# Fitting a nanobody to the strands of BamE

A binder at this site has to cover greasy and charged side chains at once. The target, outer membrane protein assembly factor BamE from Rhizomicrobium, presents strands and loops where leucine, proline and aromatic rings lie among arginine and glutamate. Burying the first group is generally favorable, while burying a charge costs energy unless a partner replaces the lost water.

The target sequence is: MAVQPPAPLPTPAPARPKRIVKEETKEPERLASVDPKSLIGLQPNAVERLLGSPTNVTRSTPSLVWTYAGQGCSFKVVFYPDIKTESFHALKFSASNGEDNSCIRNILTVKSNGPS

The starting nanobody is: DVQLVESGGGLVQAGGSLRLSCAASGFTFNTLMMYWGRQAPGKGREWVSGIDEDTGDTAYASSVKGRFTISRDNAKNTLYLQMNNLKPEDTALYYCVKLVLTISRGGRRLVYRFYWGQGTQVTVSS

Folding the sequences together gives this model.
């Protein structure tokens, strides 16, 4: 007669994934880089701090549209009214050439070289 | 001193109509747009309709499109909302909002400012 107690199963430890590398330490900030997606949800004053004053402001009811002129492209930020917070928030953006990242970099270069 | 005064609310049966008015006075800033908003009991505020003060372009929330019409009488500085085929779900406090562009305090930056009326109650009974 051989009665053996059942062996306990080891509990697998959950793998410690390395923290997802976030780009919040975007060291290339010295290249005047702004991720266009980071504009979504920002109020106009926050967008102004990132991109400077728009070249032109137009309206597309119920929204406001800010346009930034660059070299060979224009970049638009569309603000939708948020009645709850009594403000506008950026809802959309687009570059005229479809190249959002390169267009926003171009606009930031123009702003950093603007007249003083 | 700026003022927005809504009127025209009331009790109406489902399928009925009401016309809301919003009289604006005391504004010296350029108005960019006017909106109608509403707040149903126990719910947050929602945007209903808007009109561009210069072009007259209009827009509507999907829940009211085809039933509500926003308009403006520039001579009387009055905003209107014609509400047709009202439903119980349209029961809310309705208020007008005036969006103006002005200069920030102490600065030369342009800022957008929202001004609100006190609202007028619309109650749609089934």
């Amino acid at each position: 007669m051989a009665v053996q107690p059942p062996a306990p199963l080891p509990t697998p430890a959950p793998a410690r994934p390395k923290r997802i590398v976030k780009e919040e330490t975007k060291e290339p900030e010295r290249l005047a880089s702004v991720d266009p997606k980071s504009l979504i949800g920002l109020q106009p004053n926050a967008v102004e701090r990132l991109l400077g004053s728009p070249t032109n402001v137009t309206r597309s009811t119920p929204s406001l549209v800010w346009t930034y002129a660059g070299q060979g492209c224009s970049f638009k930020v569309v603000f939708y009214p948020d009645i709850k917070t009594e403000s506008f928030h950026a809802l959309k953006f687009s570059a005229s050439n479809g190249e959002d990242n390169s267009c926003i970099r171009n606009i930031l270069t123009v702003k950093s070289n603007g007249p003083s | 001193d700026v003022q927005l005064v809504e009127s025209g609310g009331g009790l109406v049966q489902a399928g009925g109509s009401l016309r809301l008015s919003c009289a604006a006075s005391g504004f010296t800033f350029n108005t960019l747009m006017m909106y109608w908003g509403r707040q149903a009991p126990g719910k947050g505020r929602e945007w209903v309709s808007g009109i561009d003060e210069d072009t007259g372009d209009t827009a509507y929330a999907s829940s009211v499109k085809g039933r509500f019409t926003i308009s403006r009488d520039n001579a009387k500085n009055t905003l209107y909302l014609q509400m047709n085929n009202l439903k119980p779900e349209d029961t809310a406090l309705y208020y007008c909002v005036k969006l103006v562009l002005t200069i920030s305090r102490g600065g030369r930056r342009l800022v957008y400012r929202f001004y609100w009326g006190q609202g007028t109650q619309v109650t749609v009974s089934s």

Residues are numbered sequentially along each chain, with no antibody numbering scheme. All structures and binding effects here are predicted by computation, not measured. Each round changes the current lead, the best design so far, and is compared with it.

## CDR1 and CDR2 around the target's R59

Round 1 makes the change L32→F in the binder's CDR1, where the leucine rests against the target's R59. In the prediction, the change seems to hurt badly. No reliable bound arrangement emerges, so there are no new contacts to inspect. A rigid ring may be harder to accommodate here than leucine.

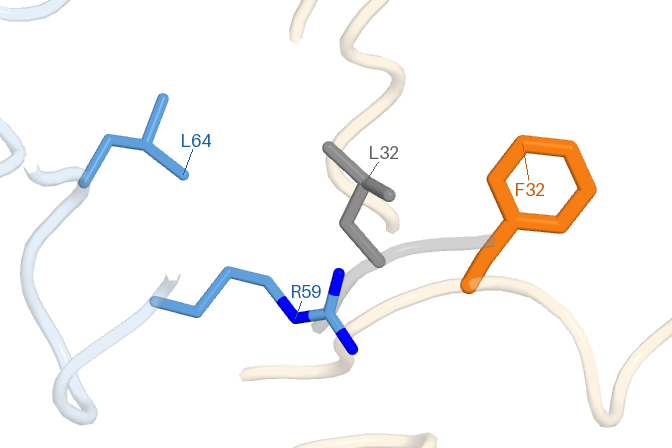
L32→F laid onto the earlier pose near the target's R59 and L64, with the old side chain gray, the new one orange and target residues blue. Throughout, dashed lines are the polar contacts of just the one model drawn; the discussion ignores those that don't recur across predictions.

Round 2 tries D52→E in CDR2, lengthening an aspartate that forms a salt bridge with the target's R59. Engineered into the current lead, the change is predicted to loosen binding greatly. The complex can no longer be modelled with confidence. Since the charge is retained, the extra methylene may put the carboxylate in an unsuitable place.

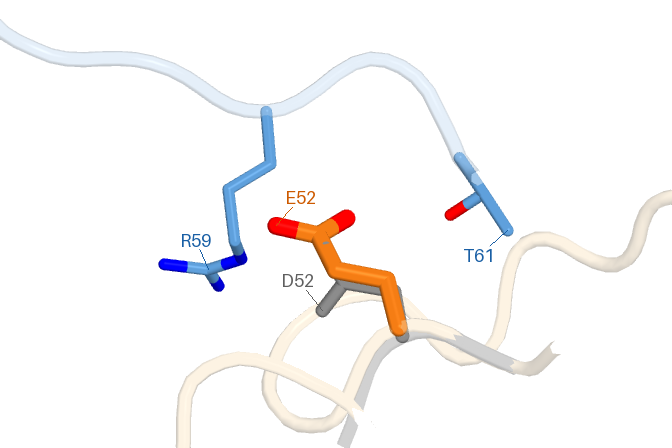
D52→E laid onto the earlier pose, with the target's R59 and T61.

Round 3 tests D57→S, at a binder residue whose backbone hydrogen bonds to the target's T61. There is reason to expect that binding becomes neither stronger nor weaker, and the lead stands. The pose shifts and the serine only grazes T61. Both the aspartate side chain and that backbone bond therefore look dispensable.

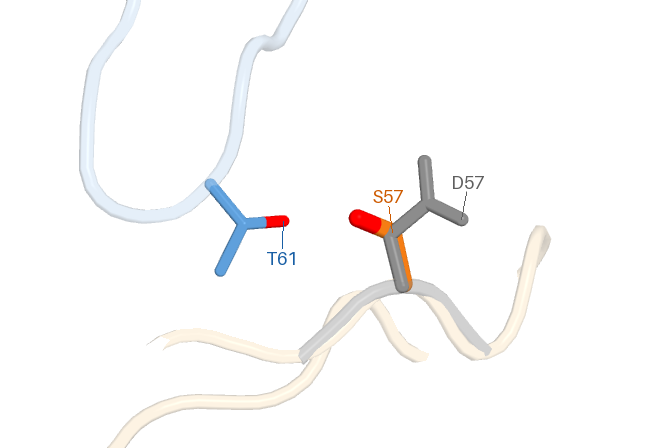
D57→S beside the target's T61, with the old binder laid onto the new pose.

Round 4 returns to the binder's salt bridge with target R59 through D52→N, which keeps roughly the same shape but removes the charge. The predicted consequence is a large loss. Again the binder finds no convincing placement. Together with the glutamate result, this suggests that position 52 needs both a negative charge and aspartate's short reach.

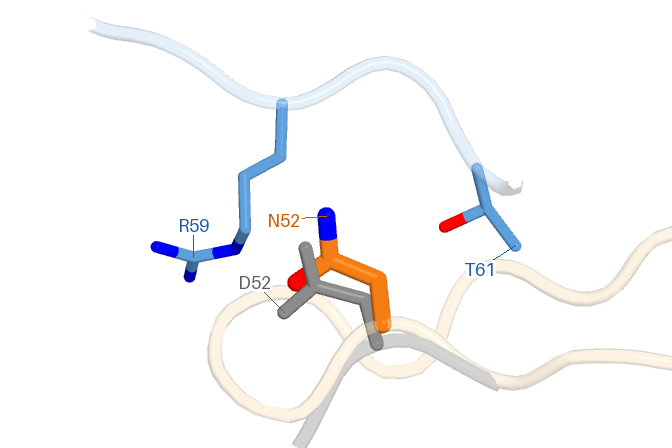
D52→N laid onto the earlier pose, with the target's R59 and T61.

## Packing along the strands and the T61 loop

Round 5 makes Y112→M in CDR3, replacing a ring that lies against the target's L64 and F88. The change seems to do serious harm to predicted binding. Its bound position is too uncertain to interpret. Methionine is hydrophobic too, but a flexible chain probably cannot stand in for tyrosine's broad, flat face.

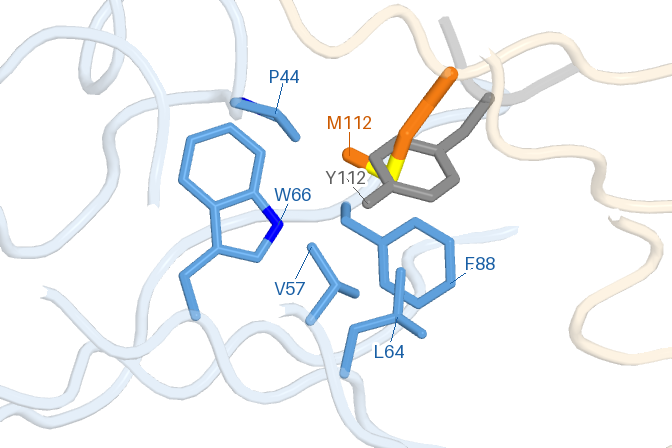
Y112→M among the target's P44, V57, L64, W66 and F88.

Round 6 tries A59→L in CDR2, where the binder's small methyl group touches the target's T61. Placed in the current lead, leucine is predicted to weaken binding sharply. No dependable complex results. The target's loop may sit too close to leave room for a branched side chain.

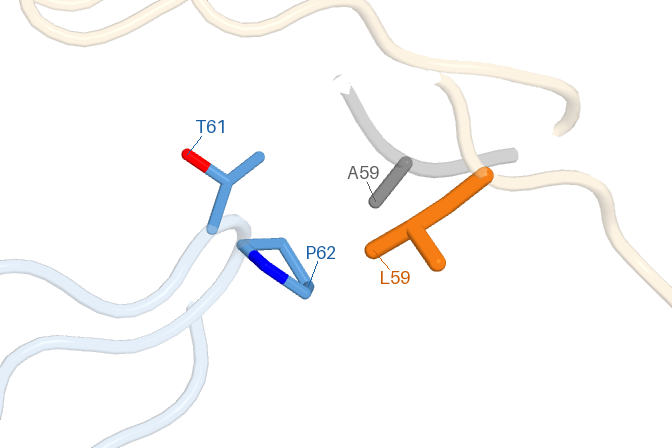
A59→L next to the target's T61 and P62.

Round 7 tests F114→W in CDR3, where the phenylalanine packs against the target's E86, S87 and F88. There is reason to expect much stronger binding, and this variant becomes the current lead.

The tryptophan keeps those neighbors, extends to the target's P81 and I83, and hydrogen bonds to the backbone of E86. An indole offers more surface than a phenyl ring, along with an NH donor, and this patch appears able to use both. That apparently outweighs the contacts lost between binder Y95 and target I83, and between binder Y112 and target F88.

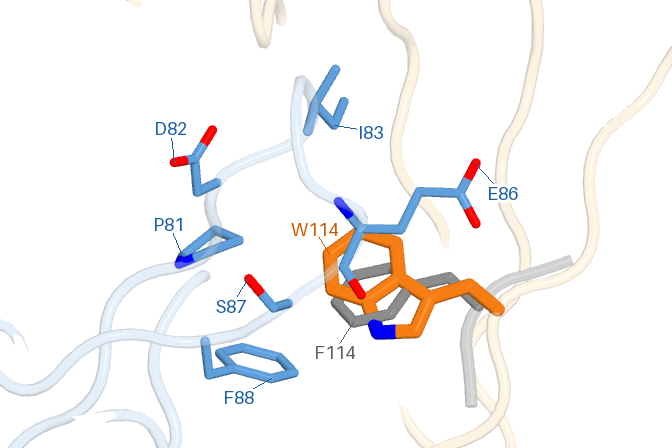
F114→W with the target's P81, D82, I83, E86, S87 and F88.

## CDR3 near the target's E48 and V57

Round 8 combines R108→G and L110→R. The binder's R108 only brushes the target's E48, and its L110 has similarly slight contact with the target's V57. Together, the changes bring a clear predicted gain, and both are carried forward.

G108 still hardly touches E48, but R110 forms a salt bridge with it and packs against the target's P54. Moving the positive charge along the loop may give it better access to the glutamate, and glycine may let the backbone adjust. Neither change is tested alone, so the credit belongs to the pair.

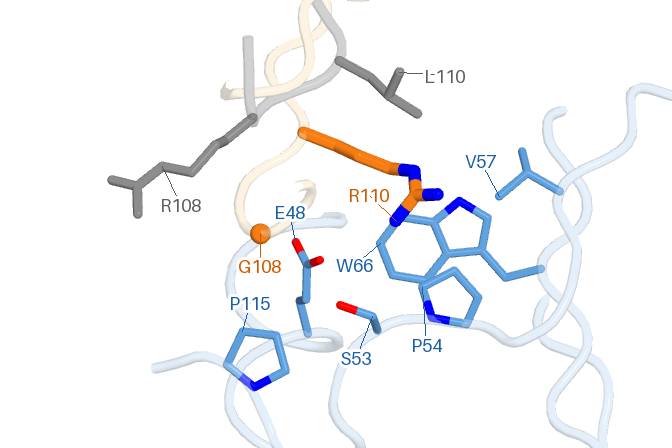
R108→G and L110→R with the target's E48, S53, P54, V57, W66 and P115.

Round 9 makes L101→E, at a CDR3 position with no persistent target contact. The change seems to help, plainly improving predicted binding, and it joins the current lead.

The glutamate merely skims the target's V57. Elsewhere, the binder's L32 and M33 pack against target L64, and its framework R45 gains a hydrogen bond to the backbone of target K84. The effect may be indirect, through the way the loop sits, since the glutamate's own contacts do not explain it.

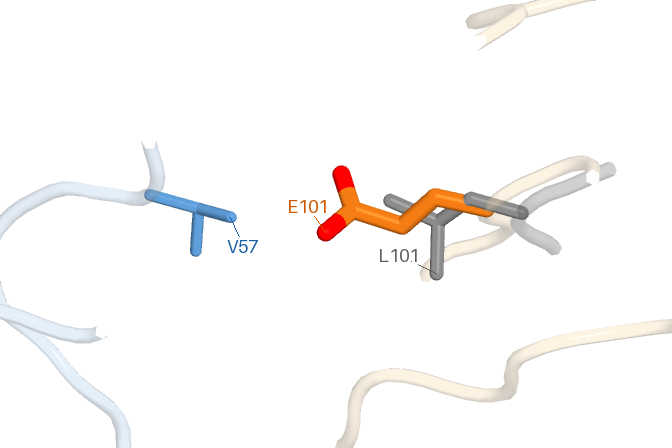
L101→E near the target's V57.

## CDR1 and CDR3 beside the target's L64 and F88

Round 10 pairs L32→F with V111→I. The binder's L32 now touches both R59 and L64 of the target, while its V111 has no steady partner. Built into the current lead, the pair is predicted to loosen binding severely.

F32 keeps the leucine's neighbors, and I111 remains out of regular contact. However, binder M33 loses target L64, binder W114 loses target P81, and binder R45 loses its bond to target K84. This round alone cannot say which change is responsible.

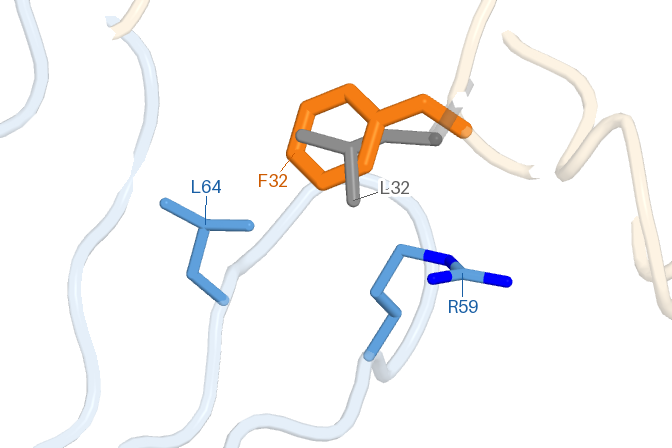
L32→F, from the paired change, with the target's R59 and L64.

Round 11 applies L32→F by itself, again replacing the leucine that touches the target's R59 and L64. There is reason to expect far weaker binding, so the lead is unchanged.

The ring retains those contacts and even reaches the target's F88. Yet the binder's M33 parts from target L64, its R45 loses the bond to target K84, and its D52 no longer packs against target R59. Phenylalanine seems to fit at its neighbors' expense. That agrees with round 1 and could account for round 10 without involving the isoleucine.

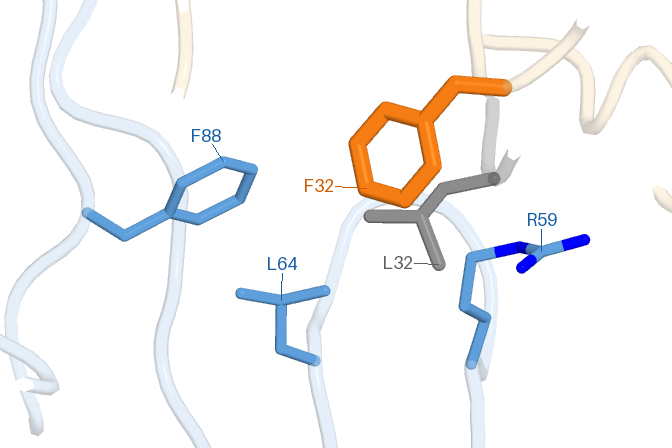
L32→F with the target's R59, L64 and F88.

Round 12 reverses a charge with R113→D, at a binder position that makes no lasting target contact. The modelled consequence for complex formation is essentially nil, and the change is not kept. The pose shifts, but the aspartate also lacks a stable partner. Although it lies between two contacting aromatic residues, this side chain probably contributes little to the interface.

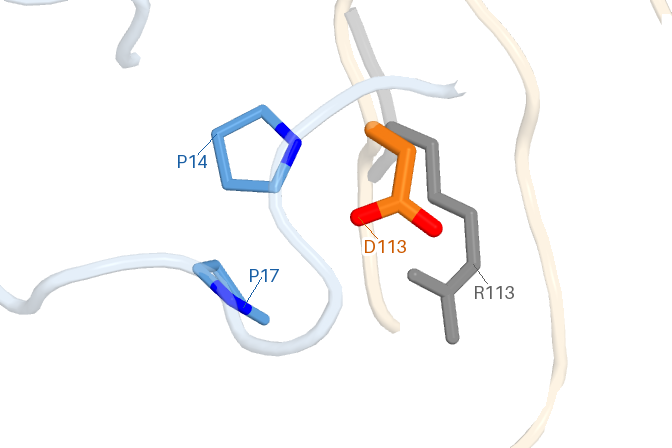
R113→D with the target's P14 and P17, the old binder laid onto the new pose.

Round 13 tries L99→V, shortening a CDR3 side chain that leans on the target's F88. The change seems to do next to nothing for predicted binding, and leucine stays.

Valine still reaches F88. The binder's M33 now touches F88 as well, and its V97 meets target I83. In exchange, binder L32 and M33 lose target L64, and M33 loses target T61. The packing appears to be redistributed with little net effect.

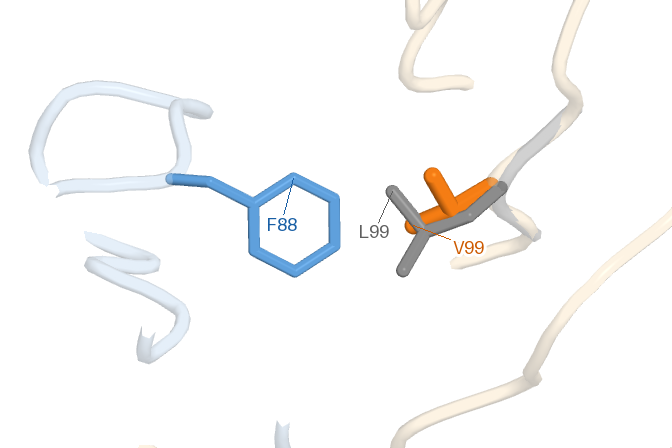
L99→V beside the target's F88, with the old binder laid onto the new pose.

Round 14 combines M33→S with L99→R. The binder's methionine spans the target's R59, T61, P62 and L64, while its leucine meets the target's F88. Introduced into the current lead, these changes are predicted to weaken binding drastically. The model offers no trustworthy docking. Serine could leave a cavity and arginine could bury an unpaired charge, but their effects cannot be separated.

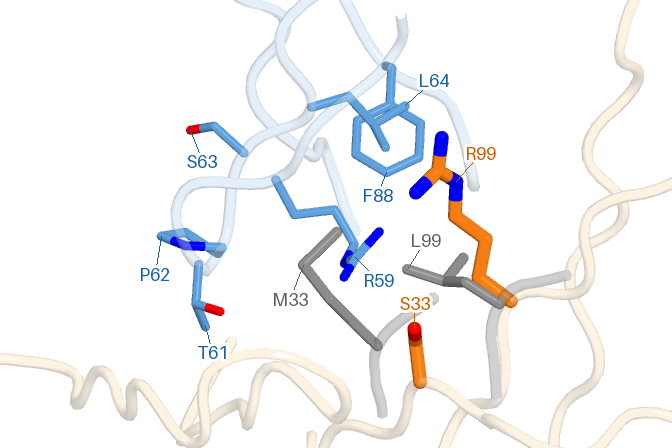
M33→S and L99→R laid onto the earlier pose, with the target's R59, T61, P62, S63, L64 and F88.

## The surroundings of the target's R59 and P62

Round 15 tests D54→R in CDR2, replacing an aspartate that, like the binder's D52, forms a salt bridge with target R59. There is reason to expect binding of about the same strength, and the lead is retained.

The new arginine puts a like charge close to R59, while binder L32 loses target L64 and binder R45 loses its bond to target K84. These contacts do not explain the tolerance. Water may screen the charges here, but in any case the two salt bridges do not appear equally important.

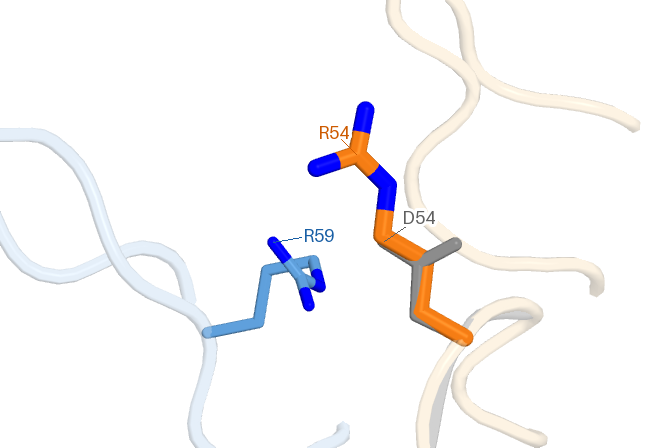
D54→R near the target's R59.

Round 16 pairs Y35→V with L99→V. The binder's Y35 hydrogen bonds to the backbone of target P62 and packs against P62 and P81, while its L99 touches target F88. The predicted consequence is a heavy loss, and neither change is kept.

V99 still contacts F88, but V35 makes only a glancing contact with target I83, and binder M33 loses the target's R59, T61 and L64. Because L99→V alone is roughly neutral in the same lead, Y35→V is the likely cause. Valine has neither the reach of the ring nor its hydroxyl.

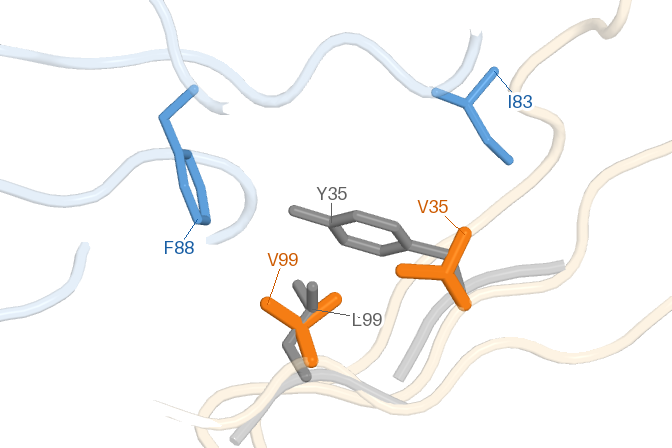
Y35→V and L99→V with the target's I83 and F88, the old binder laid onto the new pose.

## The interface as a whole

The best design overall comes from round 9 and carries L101→E, R108→G, L110→R and F114→W. It is predicted to bind far better than the starting nanobody, with a confidently modelled interface.

Its sequence is: DVQLVESGGGLVQAGGSLRLSCAASGFTFNTLMMYWGRQAPGKGREWVSGIDEDTGDTAYASSVKGRFTISRDNAKNTLYLQMNNLKPEDTALYYCVKLVETISRGGGRRVYRWYWGQGTQVTVSS

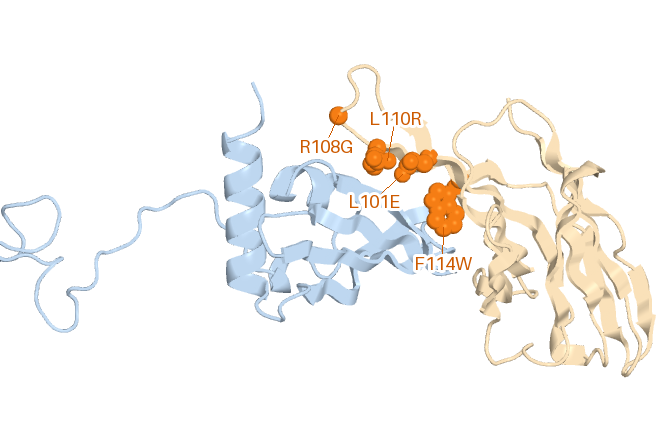
The final complex, with the target pale blue, the binder pale orange and side chains that differ from the start as orange spheres.

The predictions favor aromatic side chains at several binder positions. Tryptophan at 114 covers the target's P81, I83 and E86 to F88 while hydrogen bonding to the backbone. Tyrosine at 112 lies against the target's P44, L64 and W66, and tyrosine at 35 holds its P62 and P81. The binder's M33 packs from target R59 to L64, although it is never changed alone.

Among charged residues, the predictions favor aspartate at binder position 52, facing the target's R59. They also favor E101, for unclear reasons, and G108 together with R110 near the target's E48. In the final model, R110 bonds to E48 through its backbone and packs on the target's P54, V57 and W66, so its value may go beyond charge. Binder positions 54, 57 and 113 tolerate the changes tried, and 99 accepts leucine or valine.

The predictions argue against extra bulk at binder positions 32 and 59, against lengthening or neutralizing D52, and against giving up the rings at 35 and 112.